Binder design against a carboxymuconolactone decarboxylase family protein from Actinomycetes

Target sequence: MAEQGEPGGVGDQRPPSGTNERRERGLEMMRQVYGWEIGDAPGEFFGLTVDHLFGDIWTRPGLSLRDRRLLLVGVLAGQGLNDVLDIQILAALANGELSPDELREIGIFLTHYIGWPLGSKLSVQIDTLIAKHEKRKKKGG

Starting binder: GLSLRERARRALEESDGEDPAEVFQKLQELVSADPGAFFAFIRAGQMNDDFYDFAQGEDATQESFEAFVDDVFDELDQ

Structure prediction before any mutation:
Amino acid sequence: MAEQGEPGGVGDQRPPSGTNERRERGLEMMRQVYGWEIGDAPGEFFGLTVDHLFGDIWTRPGLSLRDRRLLLVGVLAGQGLNDVLDIQILAALANGELSPDELREIGIFLTHYIGWPLGSKLSVQIDTLIAKHEKRKKKGG
Amino acid sequence: GLSLRERARRALEESDGEDPAEVFQKLQELVSADPGAFFAFIRAGQMNDDFYDFAQGEDATQESFEAFVDDVFDELDQ
């Protein structure tokens, strides 16, 4: 039994990409998604978020970062999770992934699927965050 | 014991004169064990203009770190 490679333990597990490489891949993706220079940190929850969510899932080649962000914005808007949308929208603006005009189009489009109350909330948020982004651009020149 | 806010304020006091990047890392490590605090940390970093300027390569000040800690924990107390 143990010799038969059964031990679902060592013999059956293919090593993931090197742990350092996986962590660095996750941190690089997390920085892009959050638009922030996030460093490594201890903790099991943080590690799972970095290694798996960002390192394994966000990095899959089947969709671009921009495609995944657009999907996530739709989910968050439909759930009314506007605090999370603050992060996602500002990061998209800062990274040049989405223009103000594209964000306004997103607001118009999503309103017709998530309903006018949530859509109006999103539209106000989009305008507020575009204004914040434009003010920052003027300061930075 | 001490609340997370009190521990964050204490960490800032103990870090007086240290490199701003090291202070930022200490704060991140402190909040990273609490998912809600970590989320608030990321959001406040995006929404607080002084700390956003630090992320763009401008030097942070002790005052800006104190304002940032206040923003993070004011949101969590909501």

All structures and binding outcomes here are computed predictions, and none has been measured.

Round 1. Introduced into the starting binder, R43K/N48Q is a large setback for predicted binding, leaving no reliable pose. Arg43, in helix 3, forms salt bridges with target Asp83 and Asp86 and rests against Ile87, while loop residue Asn48 has no stable contact. Lysine may span the two acids less well than arginine's broad guanidinium group, though the mutations are not tested separately.

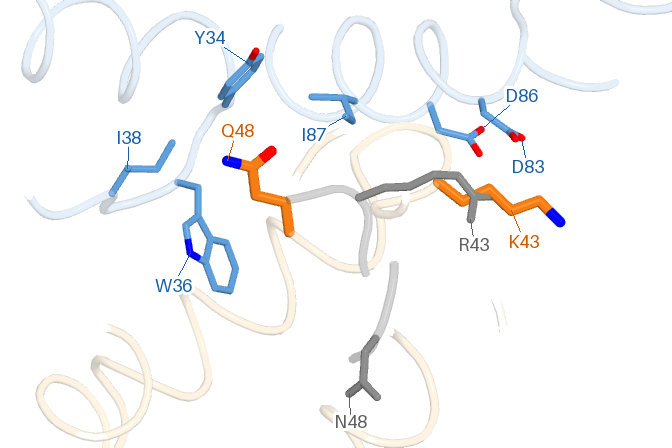
R43K/N48Q on the earlier pose near target Asp83, Asp86 and Ile87, with old side chains gray, new ones orange and target residues blue. Dashes in these pictures mark polar contacts in a single prediction; the text counts only contacts that most of the models share.

Round 2. Predicted affinity following Q46V/N48D, with the starting binder as reference, is maintained. In helix 3, Gln46 hydrogen-bonds to the backbone of target Tyr34 and Gly35, whereas valine packs against target Trp36 and Leu90. Asp48 only grazes target Arg136, and binder Ile42 loses target Ile87. Gains and losses may cancel, and neither mutation is kept.

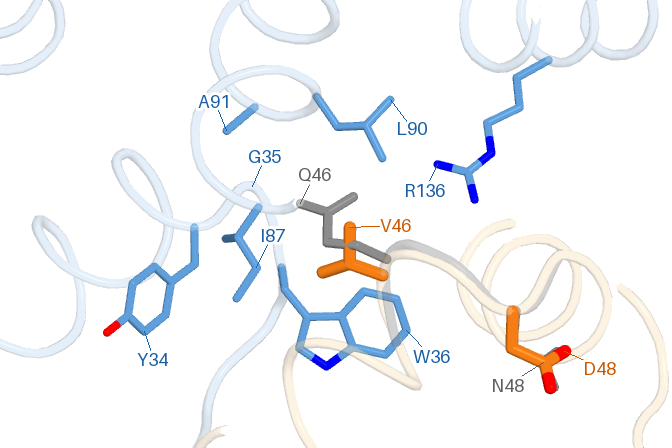
Q46V/N48D near target Tyr34, Gly35, Trp36, Leu90 and Arg136.

Round 3. For E29A/M47E, predicted binding is much lower, with no dependable pose. Glu29, in helix 2, lies against target Ala41 and Pro42. Met47, in helix 3, packs against target Asp86, Leu129 and Lys132, so glutamate there plausibly replaces a useful nonpolar contact with a charge repelled by Asp86.

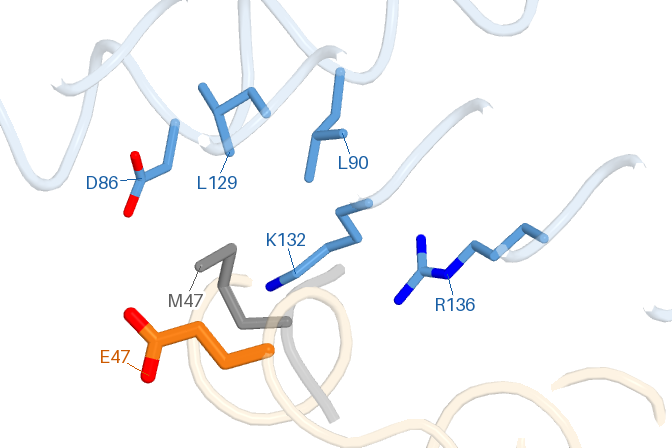
M47E near target Asp86, Leu129 and Lys132.

Round 4. Applied to the running best, M47T/D49E disfavors binding in the prediction. Glu49 preserves the salt bridges that loop residue Asp49 makes with target Lys132 and Arg136. The shorter Thr47 touches only target Asp86, losing Leu129 and Lys132, which makes it the likelier cause.

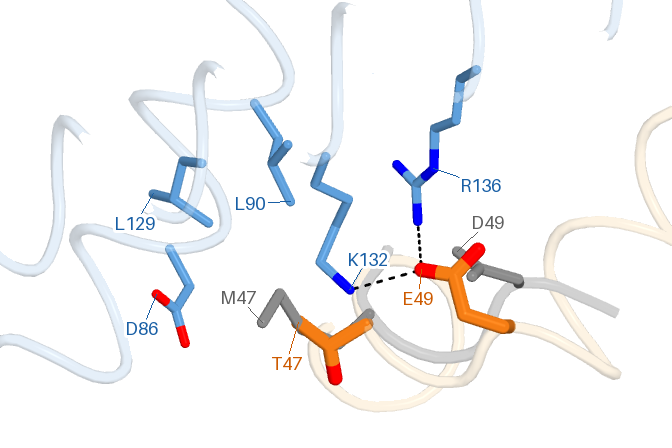
M47T/D49E near target Asp86, Leu129, Lys132 and Arg136.

Round 5. Introduced into this binder, F39I/Q46V is a predicted improvement and becomes the running best. Phe39, in helix 3, packs against target Asp83, Val84 and Ile87, while isoleucine only brushes this area. Val46 again trades hydrogen bonds for nonpolar contact, now reaching target Ile87 as well as Trp36 and Leu90. Binder Arg43 gains packing against target Asp86, and Ser32 loses its hydrogen bond to target Pro42. The smaller residue 39 may let the helix settle closer, but the credit belongs to the pair.

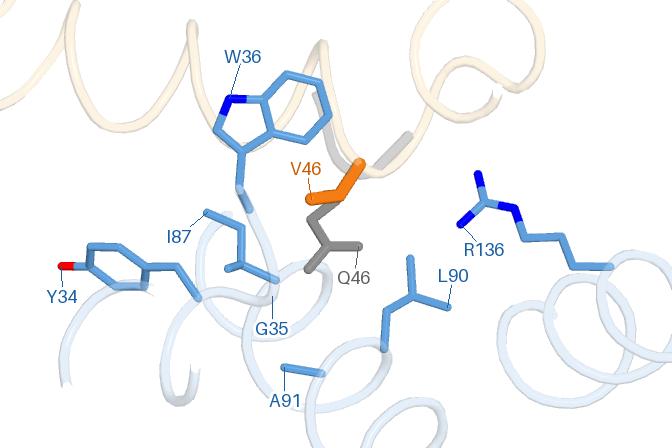
Q46V near target Trp36, Ile87 and Leu90.

Round 6. Predicted affinity following E29D/M47A, with the running best as reference, decreases sharply, and no convincing pose emerges. Both side chains get shorter: Glu29 against target Ala41 and Pro42, and Met47 against target Leu129 and Lys132. Alanine probably leaves methionine's space largely empty.

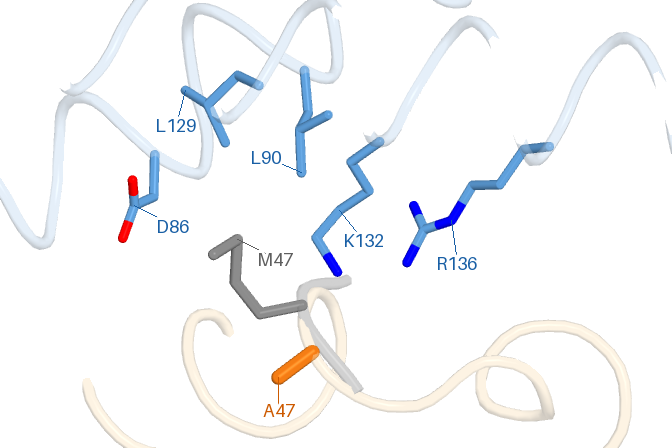
M47A on the earlier pose near target Asp86, Leu129 and Lys132.

Round 7. For R43Y/D49L, predicted binding is far lower, and the pose is uncertain. Neither replacement is charged, so the binder cannot keep the salt bridges from Arg43 to target Asp83 and Asp86, or from Asp49 to target Lys132 and Arg136. Either loss could account for the result.

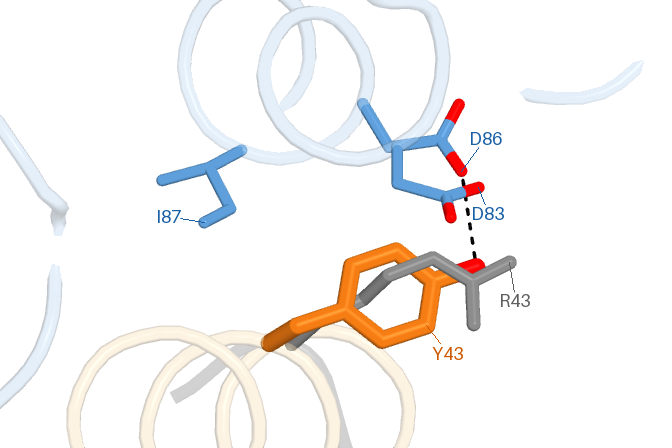
R43Y near target Asp83, Asp86 and Ile87.

Round 8. Applied to the running best, M47Y/Y52I strongly disfavors predicted binding and yields no trustworthy pose. A rigid ring may fit poorly where flexible Met47 lies against target Leu129 and Lys132. The loop also gives up the aromatic face that Tyr52 presents to target Arg136.

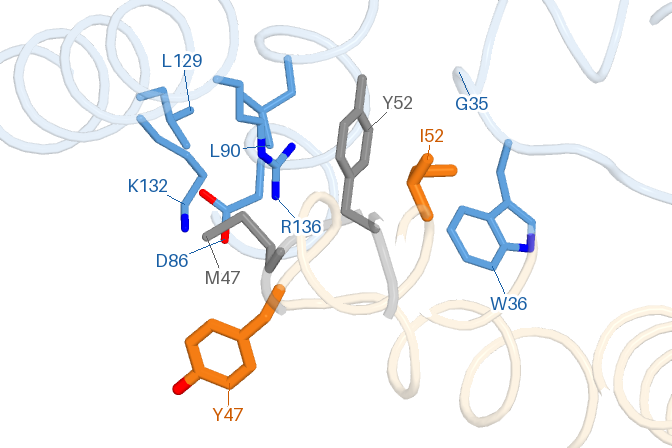
M47Y/Y52I on the earlier pose near target Leu129, Lys132 and Arg136.

Round 9. Introduced into this binder, F38M/Y52W is a neutral change for predicted binding and is not kept. Phe38, in helix 3, touches target Met30, Ile38 and Phe46, of which methionine retains only Phe46. Trp52 still rests on target Arg136, and binder Ser32 regains its hydrogen bond. Both sites seem to tolerate these large substitutes, unless their effects offset each other.

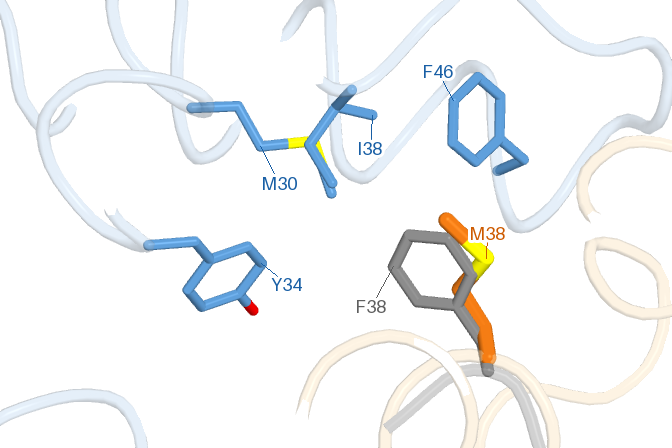
F38M near target Met30, Ile38 and Phe46.

Round 10. Affinity following Q25R/D53E is predicted to be maintained, and the running best stands. In helix 2, Gln25 hydrogen-bonds to the backbone of target Asp40, whereas arginine finds no lasting partner. In the loop, Glu53 keeps Asp53's salt bridge with target Lys139. The lost hydrogen bond appears dispensable.

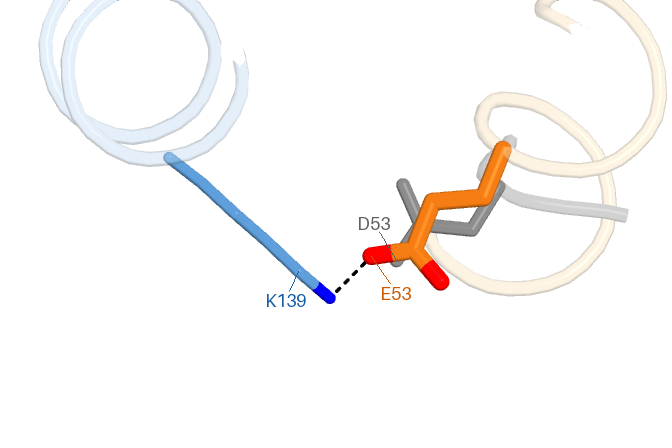
D53E near target Lys139.

Round 11. For E29V/M47Q, predicted binding is much lower, without a reliable pose. Valine shortens the side chain facing target Ala41 and Pro42. Glutamine roughly matches methionine's length, but its polar amide probably suits target Leu129 poorly. Every mutation at binder position 29 so far has come with one at 47, so its own effect is unclear.

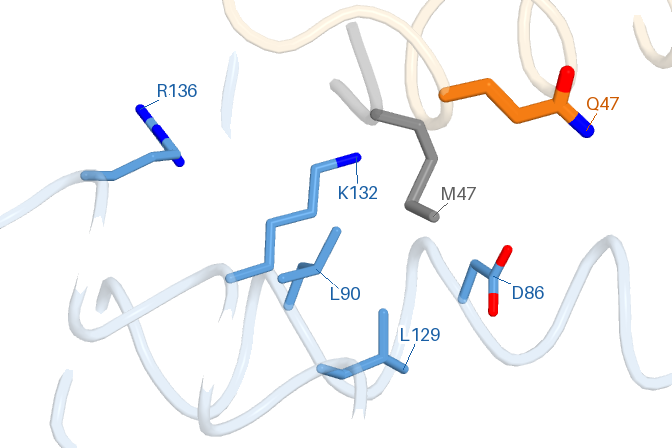
M47Q near target Asp86, Leu129 and Lys132.

Round 12. Applied to the running best, Q28M/D49F heavily disfavors binding in the model, leaving the pose unresolved. Methionine lacks the amide with which Gln28, in helix 2, can hydrogen-bond to the backbone of target Gly39. Phe49 cannot form salt bridges with target Lys132 and Arg136. Together with round 7, this suggests that position 49 needs its charge.

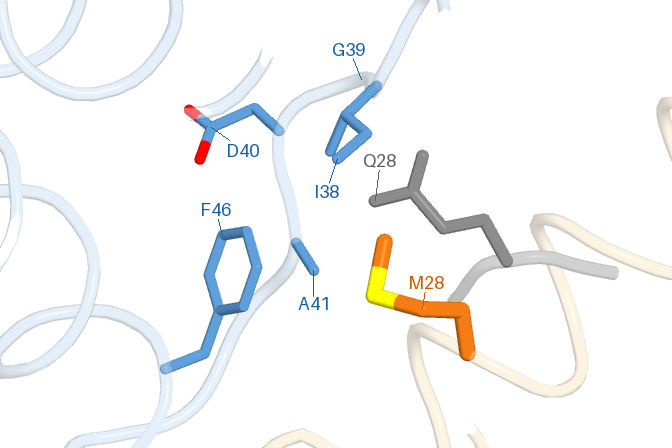
Q28M near target Ile38, Gly39 and Asp40.

Round 13. Introduced into this binder, Q25N/E29R is an improvement for predicted binding and becomes the running best. Asn25 gives up the hydrogen bond to target Asp40, and Arg29 packs against target Ala41 and Pro42 as glutamate did. Elsewhere, binder Ser32 and Met47 gain hydrogen bonds to target Pro42 and Arg136, and binder Phe41 meets target Trp36 as Ala55 leaves it. A positive charge near target Asp40 may help, but the mutated residues' own contacts do not explain the gain.

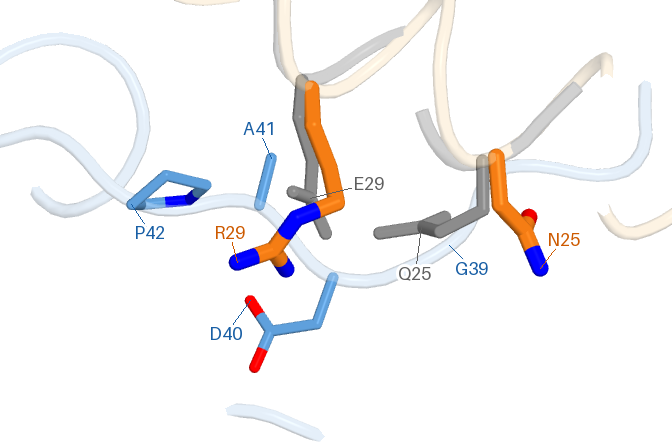
Q25N/E29R near target Asp40, Ala41 and Pro42.

Round 14. Predicted affinity following V46F/Y52F, relative to the running best, decreases greatly. Phe46 of the binder adds target Tyr34, Gly35, Leu90 and Ala91 to valine's contacts, and Phe52 reaches target Trp36 as well as Arg136. However, binder Phe41 loses its packing on Trp36, and Phe51 and Met47 lose backbone hydrogen bonds to Trp36 and Arg136. The bulky ring at 46 may push its neighbors out of place, although the lost Tyr52 hydroxyl could also matter.

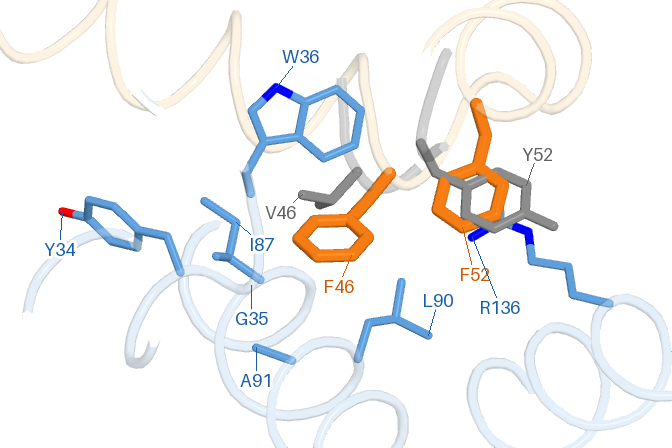
V46F/Y52F near target Tyr34, Trp36, Ile87, Leu90 and Arg136.

Round 15. For F24Q/G45A, predicted binding is lower. Gln24, in helix 2, still touches target Trp36, but with a polar amide in place of a ring. Ala45, in helix 3, packs against that tryptophan where glycine only skimmed it. Binder Phe41 and Ile42 lose contact with Trp36 while Phe51 gains packing, suggesting a less favorable arrangement around it.

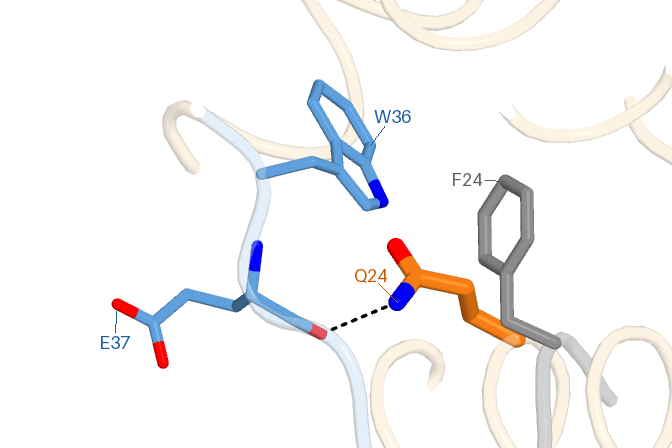
F24Q near target Trp36 and Glu37.

Round 16. Applied to the running best, F24Q/S32A disfavors predicted binding. Gln24 now hardly reaches target Trp36. Ala32, in helix 2, still packs against target Phe46 but has no hydroxyl for the backbone of Pro42. Binder Arg29 gains a hydrogen bond to target Asp40, apparently too little to compensate. Two losses with F24Q point toward a role for the ring, though neither isolates it.

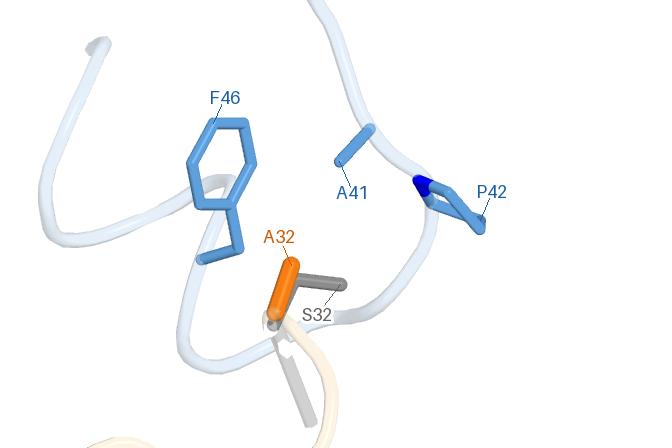
S32A near target Pro42 and Phe46.

Round 17. Introduced into this binder, S32G/M47S is a major predicted setback, with no credible pose. Glycine removes the side chain facing target Pro42 and Phe46 and may loosen helix 2. Ser47 is probably too short and polar to cover target Leu129 and Lys132.

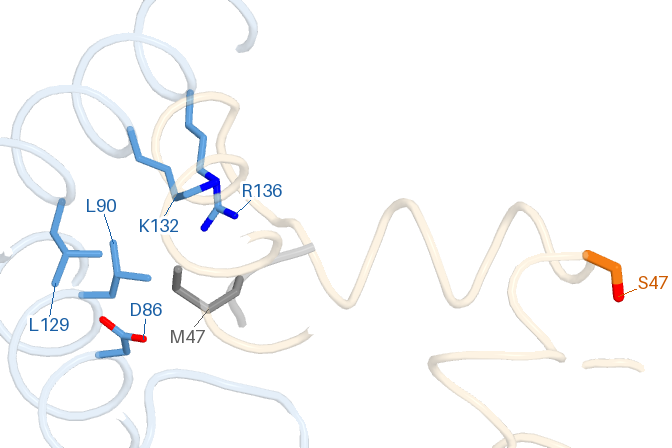
M47S on the earlier pose near target Asp86, Leu129 and Lys132.

Round 18. Predicted affinity following S32A/P35S, against the running best, decreases steeply. Ala32 again loses the hydrogen bond to target Pro42. Ser35, in helix 3, still touches target Phe45, but offers less nonpolar surface and rigidity than proline. The drop exceeds that of round 16, which shares S32A, hinting that Pro35 matters, though the contacts alone do not explain its size.

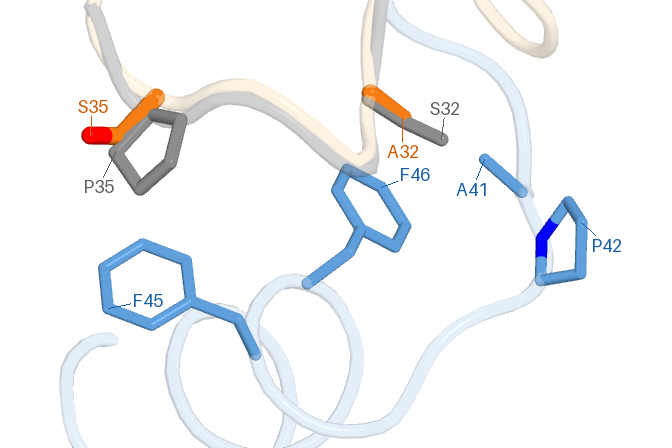
S32A/P35S near target Pro42, Phe45 and Phe46.

The best design overall comes from round 13 and carries Q25N/E29R/F39I/Q46V. It has a confidently modelled interface and is predicted to bind far better than the starting binder.

Final binder: GLSLRERARRALEESDGEDPAEVFNKLQRLVSADPGAFIAFIRAGVMNDDFYDFAQGEDATQESFEAFVDDVFDELDQ

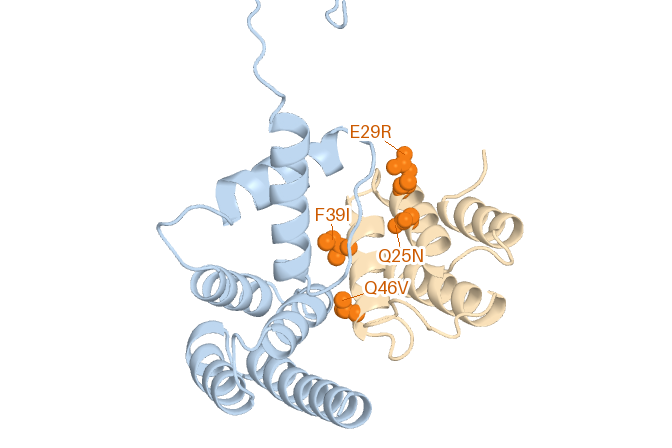
The final complex, with the target pale blue, the binder pale orange and side chains that differ from the start as orange spheres.

The predictions favor a binder that pairs nonpolar packing with matched charges, although every inference here rests on paired mutations. The most consistent preference is for Met47 against target Leu129 and Lys132, since every variant with a smaller, polar, charged or aromatic residue there fares worse. Beside it, the models favor Arg43 facing target Asp83 and Asp86, and an acid at 49 facing target Lys132 and Arg136.

Around target Trp36 and Ile87, they favor binder Phe24, Phe41 and Ile42, with compact Val46 accompanied by Ile39. Along the target's Gly39 to Phe46 stretch, they favor binder Gln28 and Ser32 for backbone hydrogen bonds, Pro35 for packing, and Arg29 together with Asn25. There appears to be room for methionine at binder position 38, tryptophan at 52 and glutamate at 53. The predictions argue against replacing Met47, removing the charges at 43 and 49, making 24 or 35 polar, or adding bulk at 46, where more contacts accompany weaker modelled binding.